Side chain changes in a minibinder for a bacterial tetratricopeptide repeat protein

The target is a bacterial tetratricopeptide repeat protein, or possibly one domain of it, built from stacked pairs of helices. The site runs across several repeats and is rich in asparagine, with tyrosines, leucines and some charged residues mixed in.

Target sequence: GLAKNNLCQYEEAIKDYDKAIEIDPNNRNAYYNRGLAKNNLGQYEEAIKDYDKAIELDPNYSKAYNNRGLAKNNLGQYEEAIKDYDKAIEIDPNYRNAYNNRGNAKNNLGQYQEALKDYKKALELDPNNDTARENIKNIQNQYGFR

Starting binder, 85 residues: SDDERLRRLIERSYRQLKAAVRRGRDTGELEVAISVTDRDRPYSQFNYEVALDEDFDVEDAERFIRRAMYNLRARGFRVVSVDVD

A model of the two together, with the target as the first chain:
Amino acid sequence: GLAKNNLCQYEEAIKDYDKAIEIDPNNRNAYYNRGLAKNNLGQYEEAIKDYDKAIELDPNYSKAYNNRGLAKNNLGQYEEAIKDYDKAIEIDPNYRNAYNNRGNAKNNLGQYQEALKDYKKALELDPNNDTARENIKNIQNQYGFR
Amino acid sequence: SDDERLRRLIERSYRQLKAAVRRGRDTGELEVAISVTDRDRPYSQFNYEVALDEDFDVEDAERFIRRAMYNLRARGFRVVSVDVD
């Protein structure tokens, strides 16, 4: 299931997770991974429903909050995405992708100073994050922030 | 040249990729995050969890990432970075 999900066979992966959920309706990981597959197919609203269930089953599942935020970001729901990234970061303050993703959502909202803070944190946690570095430069050059 | 850019992204990640596959044998999975842009949502990311069986190696991981990047390009996304864990 997971290997096929990751090789762009998302429809087959969803079927496998459907079966896993039938067998164990409390399988947090199956809901989460079905959400990942749905998001990769562009089914963002359906992915959010699966992430909702994963979070209900484990409210400290930082990955599920982060990926629900990504689905919301893909829908243009940037404020709601930021709330999810906030929670992911509260649970795991070293979750480098969540800082980058929150920065992206803030950047999409035009909140450049706040995005800059998040990108700088992402870069601190991963000095090889070229996207964060480039986004920092773009904000500083175009909008005059230091 | 998008293909050259994607190749350089993979090469930069190679040390991370080897370490992530090694750790993934302990956890049974590899995490991949691919950061993209497009016209409608200029800052976005797609996440993947790859199940590691006993035969899955670094070359399999590289092939997965390359396929994922090209599939995202086919959907109109521009790939800007790859992160593995």
């Amino acid at each position: 299931g997971l290997a096929k999900n990751n090789l762009c066979q998302y429809e087959e992966a969803i079927k496998d997770y459907d079966k896993a959920i039938e067998i164990d309706p409390n399988n947090r990981n199956a809901y989460y991974n079905r959400g990942l597959a749905k998001n990769n197919l562009g089914q963002y609203e359906e992915a959010i429903k699966d992430y909702d269930k994963a979070i209900e089953l484990d409210p400290n599942y930082s990955k599920a909050y982060n990926n629900r935020g990504l689905a919301k970001n893909n829908l243009g729901q940037y404020e709601e995405a930021i709330k999810d990234y906030d929670k992911a970061i509260e649970i795991d303050p070293n979750y480098r992708n969540a800082y980058n993703n929150r920065g992206n959502a803030k950047n999409n909202l035009g909140q450049y100073q706040e995005a800059l803070k998040d990108y700088k944190k992402a870069l601190e946690l991963d000095p090889n994050n070229d996207t964060a570095r480039e986004n920092i430069k773009n904000i500083q050059n175009q909008y005059g922030f230091r | 040249s998008d293909d050259e850019r994607l190749r350089r992204l993979i090469e930069r990640s190679y040390r991370q990729l080897k370490a992530a596959v090694r750790r993934g044998r302990d956890t049974g999975e590899l995490e991949v995050a691919i950061s993209v842009t497009d016209r409608d949502r200029p800052y976005s990311q797609f996440n993947y969890e790859v199940a590691l069986d006993e035969d899955f190696d670094v070359e399999d991981a590289e092939r997965f990432i390359r396929r994922a990047m090209y599939n995202l390009r086919a959907r109109g996304f521009r790939v800007v970075s790859v992160d593995v864990d």

The binder's second strand lies along the site, hydrogen bonding to target Asn40, Asn67, Asn73, Asn74, Asn101 and Asn108. All structures and outcomes here come from computational prediction and scoring of the interface, with nothing measured. Substitutions always refer to the binder, and each mutant is built on and compared with the baseline, the best design up to that point.

Tyr48Phe, in the second strand, performs about level with the baseline in silico. Either ring rests against target Tyr10 and Asn40, so the tyrosine hydroxyl appears dispensable. Farther off, binder Asp83 trades its salt bridge with target Arg96 for a hydrogen bond to Thr131. The starting design remains the baseline.

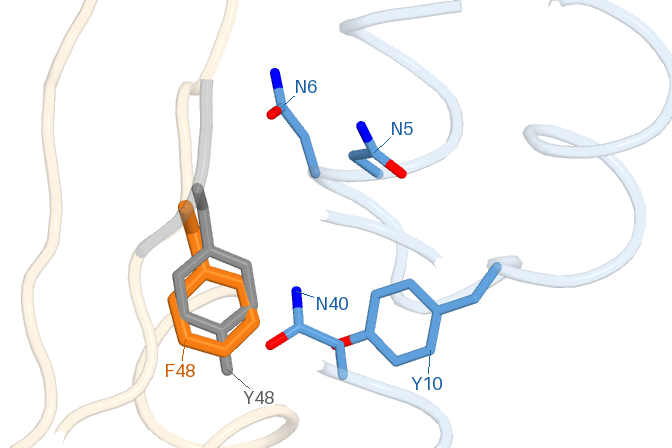
Tyr48Phe near target Tyr10 and Asn40, with the old side chain in gray, the new one in orange and target residues in blue. Each close-up shows one of several predicted models, with close polar atoms joined by dashes; the discussion ignores those that don't recur across predictions.

Combining Tyr48Phe, Glu49Leu and Arg67Met gives a mutant that underperforms badly in silico. The prediction cannot place it reliably, so its contacts are unknown. In the baseline, binder Glu49 hydrogen bonds to target Tyr32 and pairs with Lys63, neither of which a leucine side chain can do, while binder Arg67, in the second helix, only grazes target Leu7. Losing the glutamate is a plausible cause, though it is not tested alone.

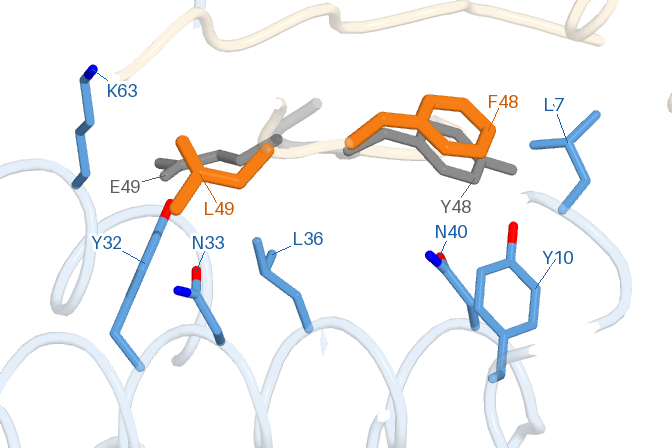
Glu49Leu and Tyr48Phe with target Tyr10, Tyr32, Leu36, Asn40 and Lys63.

With Tyr48Trp, computed performance is essentially unchanged. The larger ring keeps the contacts with target Tyr10 and Asn40 and adds a hydrogen bond to Tyr10, while binder Asp83 again loses its salt bridge. Position 48 seems to have room to spare, but filling it earns nothing overall, and the tyrosine stays.

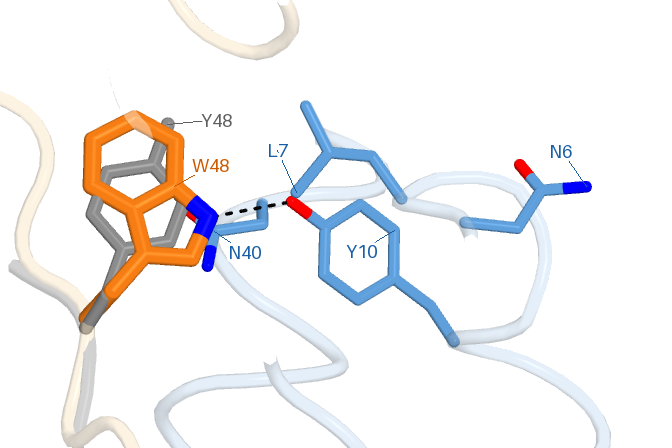
Tyr48Trp beside target Leu7, Tyr10 and Asn40.

Ser35Pro underperforms by a wide margin in silico and yields no dependable model of the complex. The serine, in the first strand, only brushes target Asn100 and Thr131, so lost contacts hardly explain this. Proline lacks a backbone NH and restricts backbone angles, so it probably disturbs the sheet that presents the binding strand.

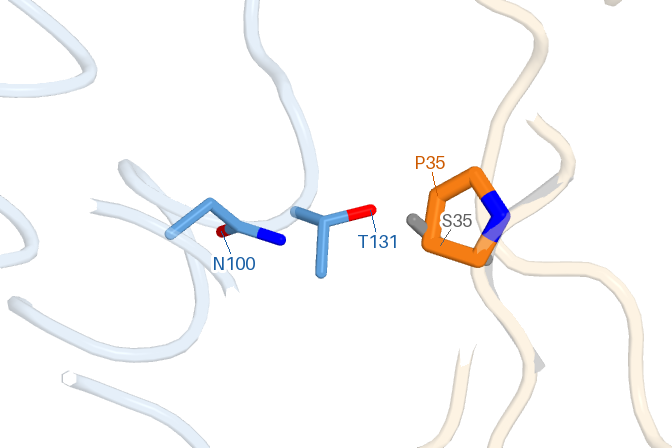
Ser35Pro near target Asn100 and Thr131, with the mutant laid onto the earlier design's pose.

Gln45Asn, in the second strand, underperforms the baseline in silico. The shorter amide still touches target Leu70 and hydrogen bonds to Asn101, and it adds a bond to Asn104 and a backbone bond to Asn74. However, the binder repositions. Its Ser44 loses a hydrogen bond to target Asn74, its Arg75 loses one to the Asn40 backbone, and its Glu31 leaves target Lys63 for Tyr95 and Asn97. The cost may lie in this wider rearrangement.

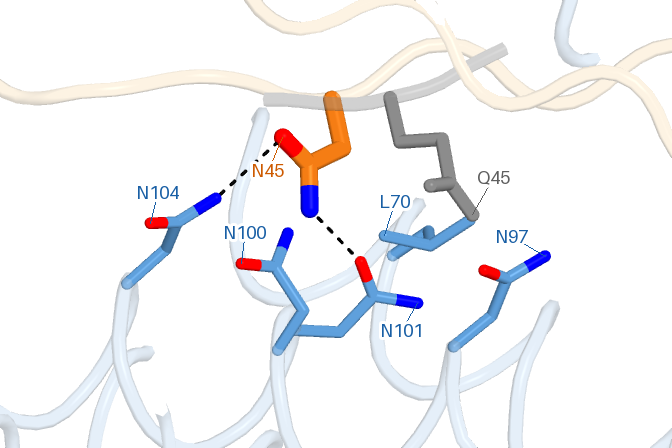
Gln45Asn among target Leu70, Asn101 and Asn104.

The mutant carrying Glu31Met, Tyr48Lys and Arg67Ser falls far short of the baseline in silico. No trustworthy binding arrangement emerges. It gives up the acid in the first strand that paired with target Lys63, puts a charge where a ring lay against target Tyr10, and shortens a peripheral arginine. The design becomes less able to make its old contacts, but the damage cannot be assigned to one change.

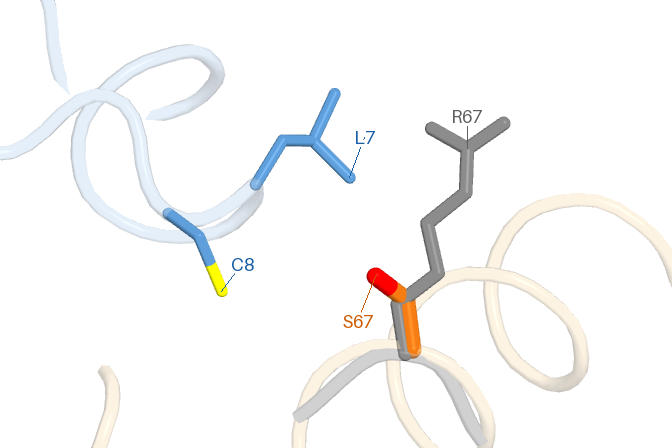
Arg67Ser near target Leu7 and Cys8, with the mutant laid onto the earlier design's pose.

Together, Tyr43Ile, Tyr48Leu and Phe64Glu outperform the baseline in silico. Binder Ile43 keeps the backbone hydrogen bonds to target Asn73 and Asn108 and still leans on Asn104, though no longer on Asn107. Binder Leu48 only skims target Tyr10 and Asn40, and Glu64, in the second helix, gives up the phenylalanine's contacts with target Asn6 and Leu7. The binder settles differently, with its Arg12 lying against target Asp130 and its Glu31 moving from target Lys63 to Tyr95. Shedding bulky rings may let it seat better, although no single substitution can be credited. This mutant becomes the baseline.

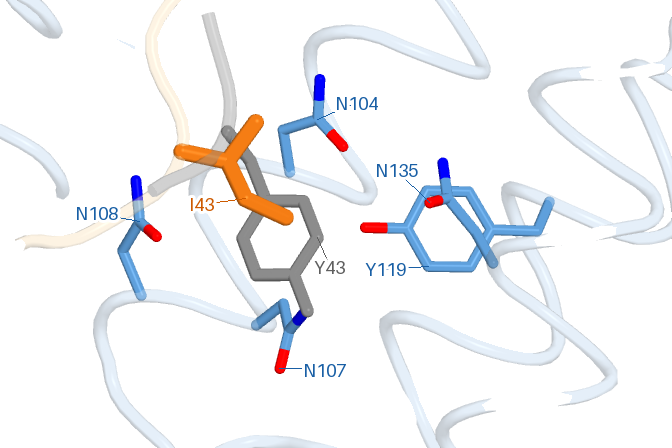
Tyr43Ile with target Asn104, Asn107 and Asn108.

Pro42Arg, at the start of the second strand, also outperforms in silico. The proline sat against target Asn108, whereas the arginine makes only glancing contact with Asn108 and Tyr78, so the contacts do not explain the gain. Removing proline may free the backbone next to binder Ile43 and its hydrogen bonds. Arg42 is carried forward.

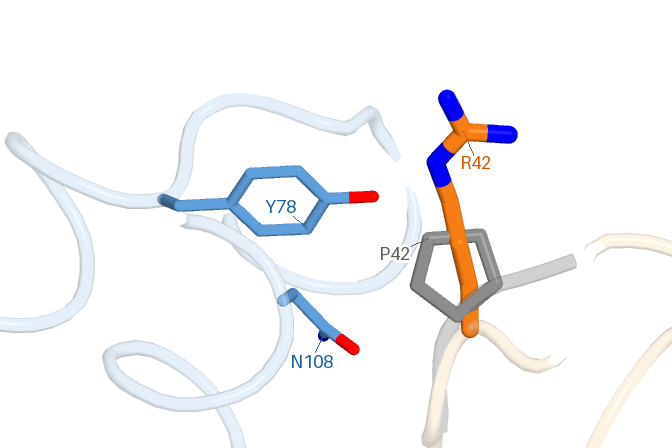
Pro42Arg near target Tyr78 and Asn108.

Leu48Tyr, Glu49Asp and Arg75Tyr in combination underperform severely in silico. Binder Leu48 now lies against target Leu7 and Tyr10, and tyrosine keeps those contacts while adding Asn40 and a hydrogen bond to Tyr10. The shorter Asp49 still bonds to target Tyr32 but loses the salt bridge to Lys63. In the second helix, Tyr75 finds no lasting partner where arginine bonded to the backbone of target Asn40. These polar losses are likely suspects, though their shares are unknown.

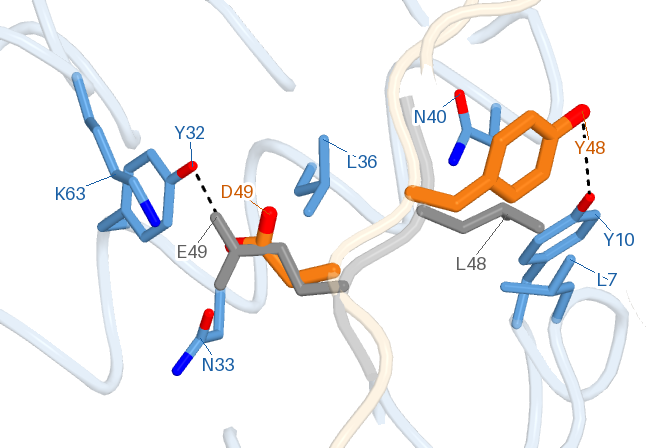
Glu49Asp and Leu48Tyr with target Leu7, Tyr10, Tyr32, Asn40 and Lys63.

Arg41Ala, Gln45Arg and Asn47Arg together leave the design far behind the baseline in silico. Its placement on the target is too uncertain to read. Binder Arg41 had only slight contact with target Asn108, but Gln45 and Asn47 both sat against target Leu70, with their side chains bonding to Asn101 and Asn67 respectively. Long, charged arginines probably fit poorly in this central stretch.

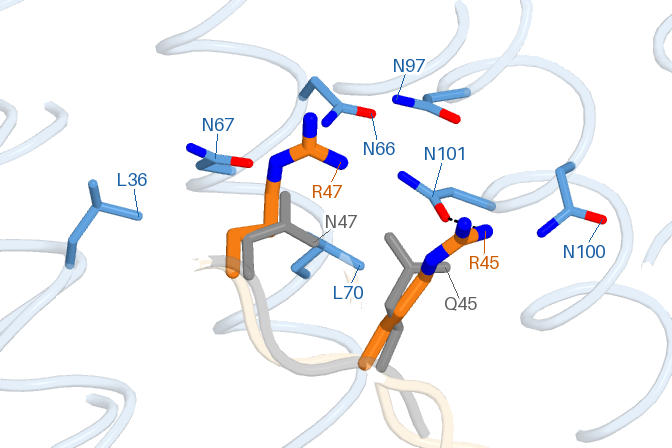
Asn47Arg and Gln45Arg facing target Asn67, Leu70 and Asn101.

Phe46Tyr, midway along the second strand, matches the baseline in silico. Phenylalanine rests on target Tyr44, while tyrosine hydrogen bonds to it and lies against Asn40. A hydroxyl also bonds well to water, which may be why the new bond brings no clear benefit. Phe46 is retained.

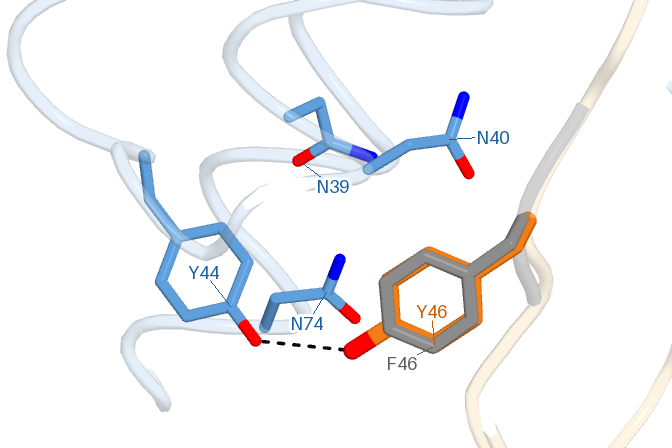
Phe46Tyr near target Asn40, Tyr44 and Asn74.

Glu31Ser makes little difference in silico. The serine loses the glutamate's hydrogen bonds to target Tyr95 and Asn97 and is left in faint contact with Lys63. Binder Gln45 picks up Asn97, and binder Glu64 bonds to the backbone of target Cys8, which may compensate. The glutamate looks replaceable, but the baseline keeps it.

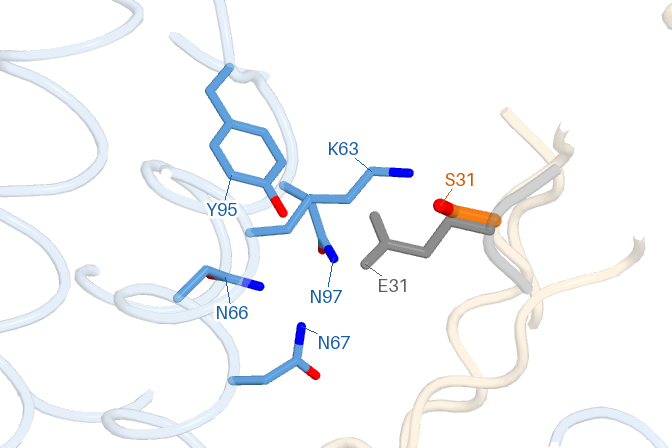
Glu31Ser near target Lys63, Tyr95 and Asn97.

In the third strand, Asp83Leu underperforms in silico. The aspartate in this baseline has only marginal contact with target Asn129 and Thr131, whereas leucine presses against Asn97 and Asn100. More contact does not help here, perhaps because a hydrocarbon covers those amides without offering hydrogen bonds. Binder Arg23 also ends up close to the similarly charged target Arg96.

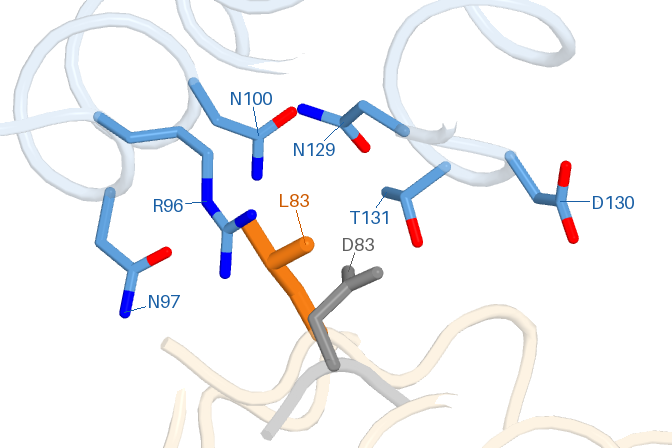
Asp83Leu among target Asn97, Asn100, Asn129 and Thr131.

A mutant with Phe46Leu, Val50Ile and Arg75His underperforms heavily in silico. Binder Leu46 touches target Asn40 instead of Tyr44, and position 50 has no consistent contact before or after. His75 loses the arginine's bond to the target Asn40 backbone, and binder Glu49 loses its salt bridge to target Lys63 despite being unchanged. The same pair of losses accompanied the mutant containing Arg75Tyr, which suggests they matter without isolating either.

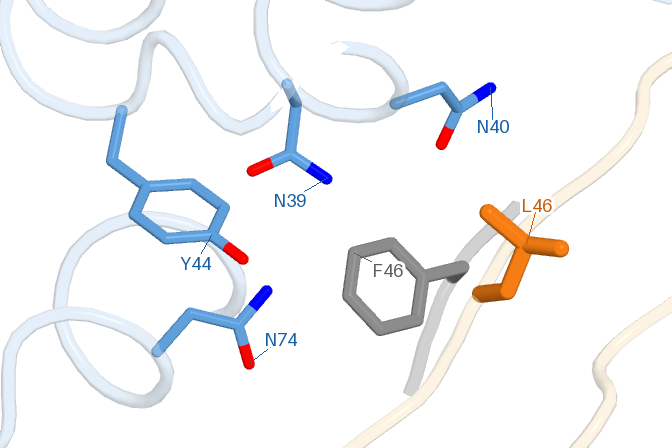
Phe46Leu beside target Asn40 and Tyr44.

Asn47Thr comes out about even with the baseline in silico. Threonine preserves the backbone bond to target Asn40 and the hydrogen bond to Asn67, while exchanging contact with Leu70 for Leu36. A compact polar side chain seems sufficient here. The baseline keeps Asn47.

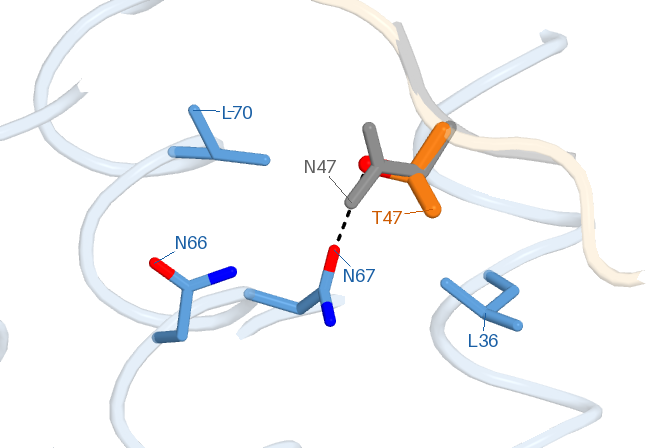
Asn47Thr with target Leu36, Asn67 and Leu70.

Computed performance hardly moves with Val82Thr. Both of these similarly shaped side chains sit in the third strand at the fringe of target Thr131, so the hydroxyl seems to have little to engage. Valine stays.

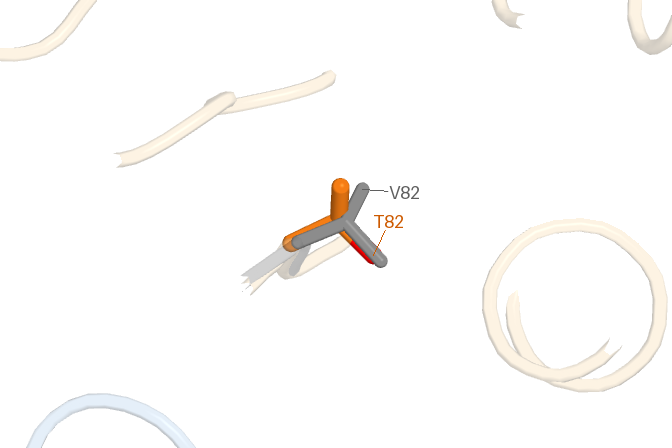
Val82Thr, with no target residue close enough to be drawn.

Gln45Asn, made on the present baseline, performs on a par with it in silico. Asparagine keeps the contact with target Leu70, swaps the hydrogen bond to Asn101 for one to Asn104, and adds a backbone bond to Asn74. This time the binder stays put and its other contacts hold, which fits the idea that the earlier penalty came from rearrangement. Gln45 remains.

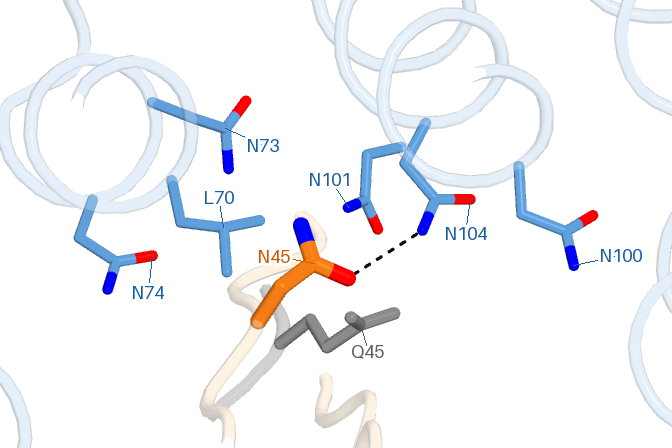
Gln45Asn with target Leu70, Asn74, Asn101 and Asn104.

Asp83His outperforms the baseline in silico. Where aspartate made little contact, histidine hydrogen bonds to target Asp126 and lies against Asn129, and binder Ser81 gains a bond to target Glu134. Binder Asp85 comes near target Asp126, a repulsion the design appears to tolerate. Histidine can donate a hydrogen bond to this acidic loop, which neither leucine nor a charged aspartate can, and that probably explains its advantage. It is kept.

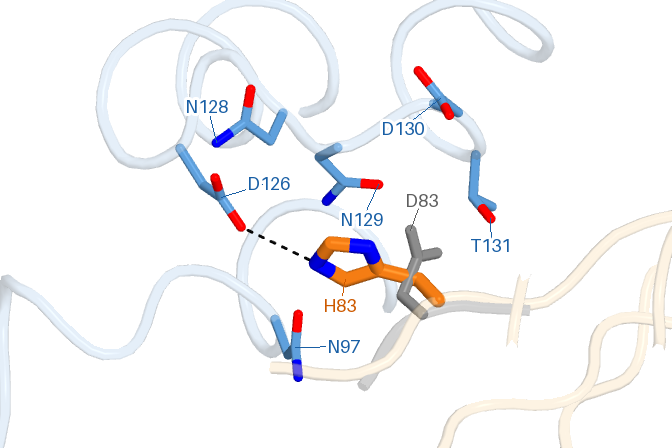
Asp83His near target Asp126, Asn129 and Thr131.

This last mutant is the best overall. It carries Pro42Arg, Tyr43Ile, Tyr48Leu, Phe64Glu and Asp83His, has a confidently predicted interface, and far outperforms the starting design in silico.

Final binder: SDDERLRRLIERSYRQLKAAVRRGRDTGELEVAISVTDRDRRISQFNLEVALDEDFDVEDAEREIRRAMYNLRARGFRVVSVHVD

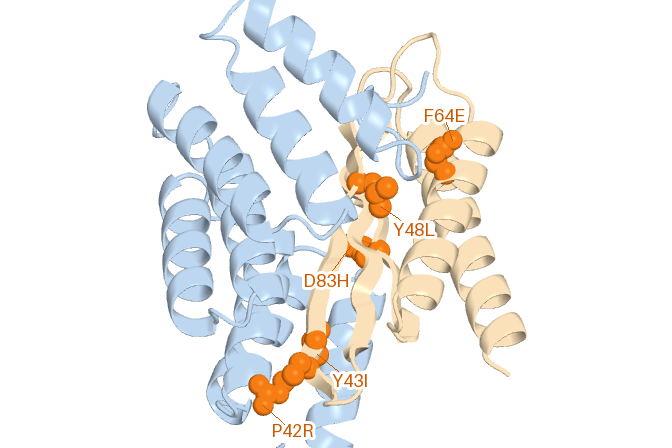
The final complex, with the target in pale blue, the binder in pale orange and side chains that differ from the start as orange spheres.

For this target, the predictions favor a strand laid along the asparagine-rich surface, with binder positions 43 to 49 carrying the core of the interface. The backbone at 43 and 47 bonds to target Asn73, Asn108 and Asn40, and Ser44 bonds to target Asn74. Position 45 suits an amide, with glutamine the safer choice, 46 takes either phenylalanine or tyrosine, and 47 suits asparagine or threonine. Large rings are unnecessary at 43, 48 and 64, where isoleucine, leucine and glutamate do better as a set.

Around that core, the models favor arginine over proline at 42 and histidine at 83, facing target Asp126. They also support keeping Glu49 for target Tyr32 and Lys63, and Arg75 for the target Asn40 backbone, though that evidence comes from combined substitutions. Positions 31 and 82 tolerate the small polar replacements tried. The changes to avoid, by these predictions, are proline at 35, leucine at 83 and probably arginines at 45 and 47.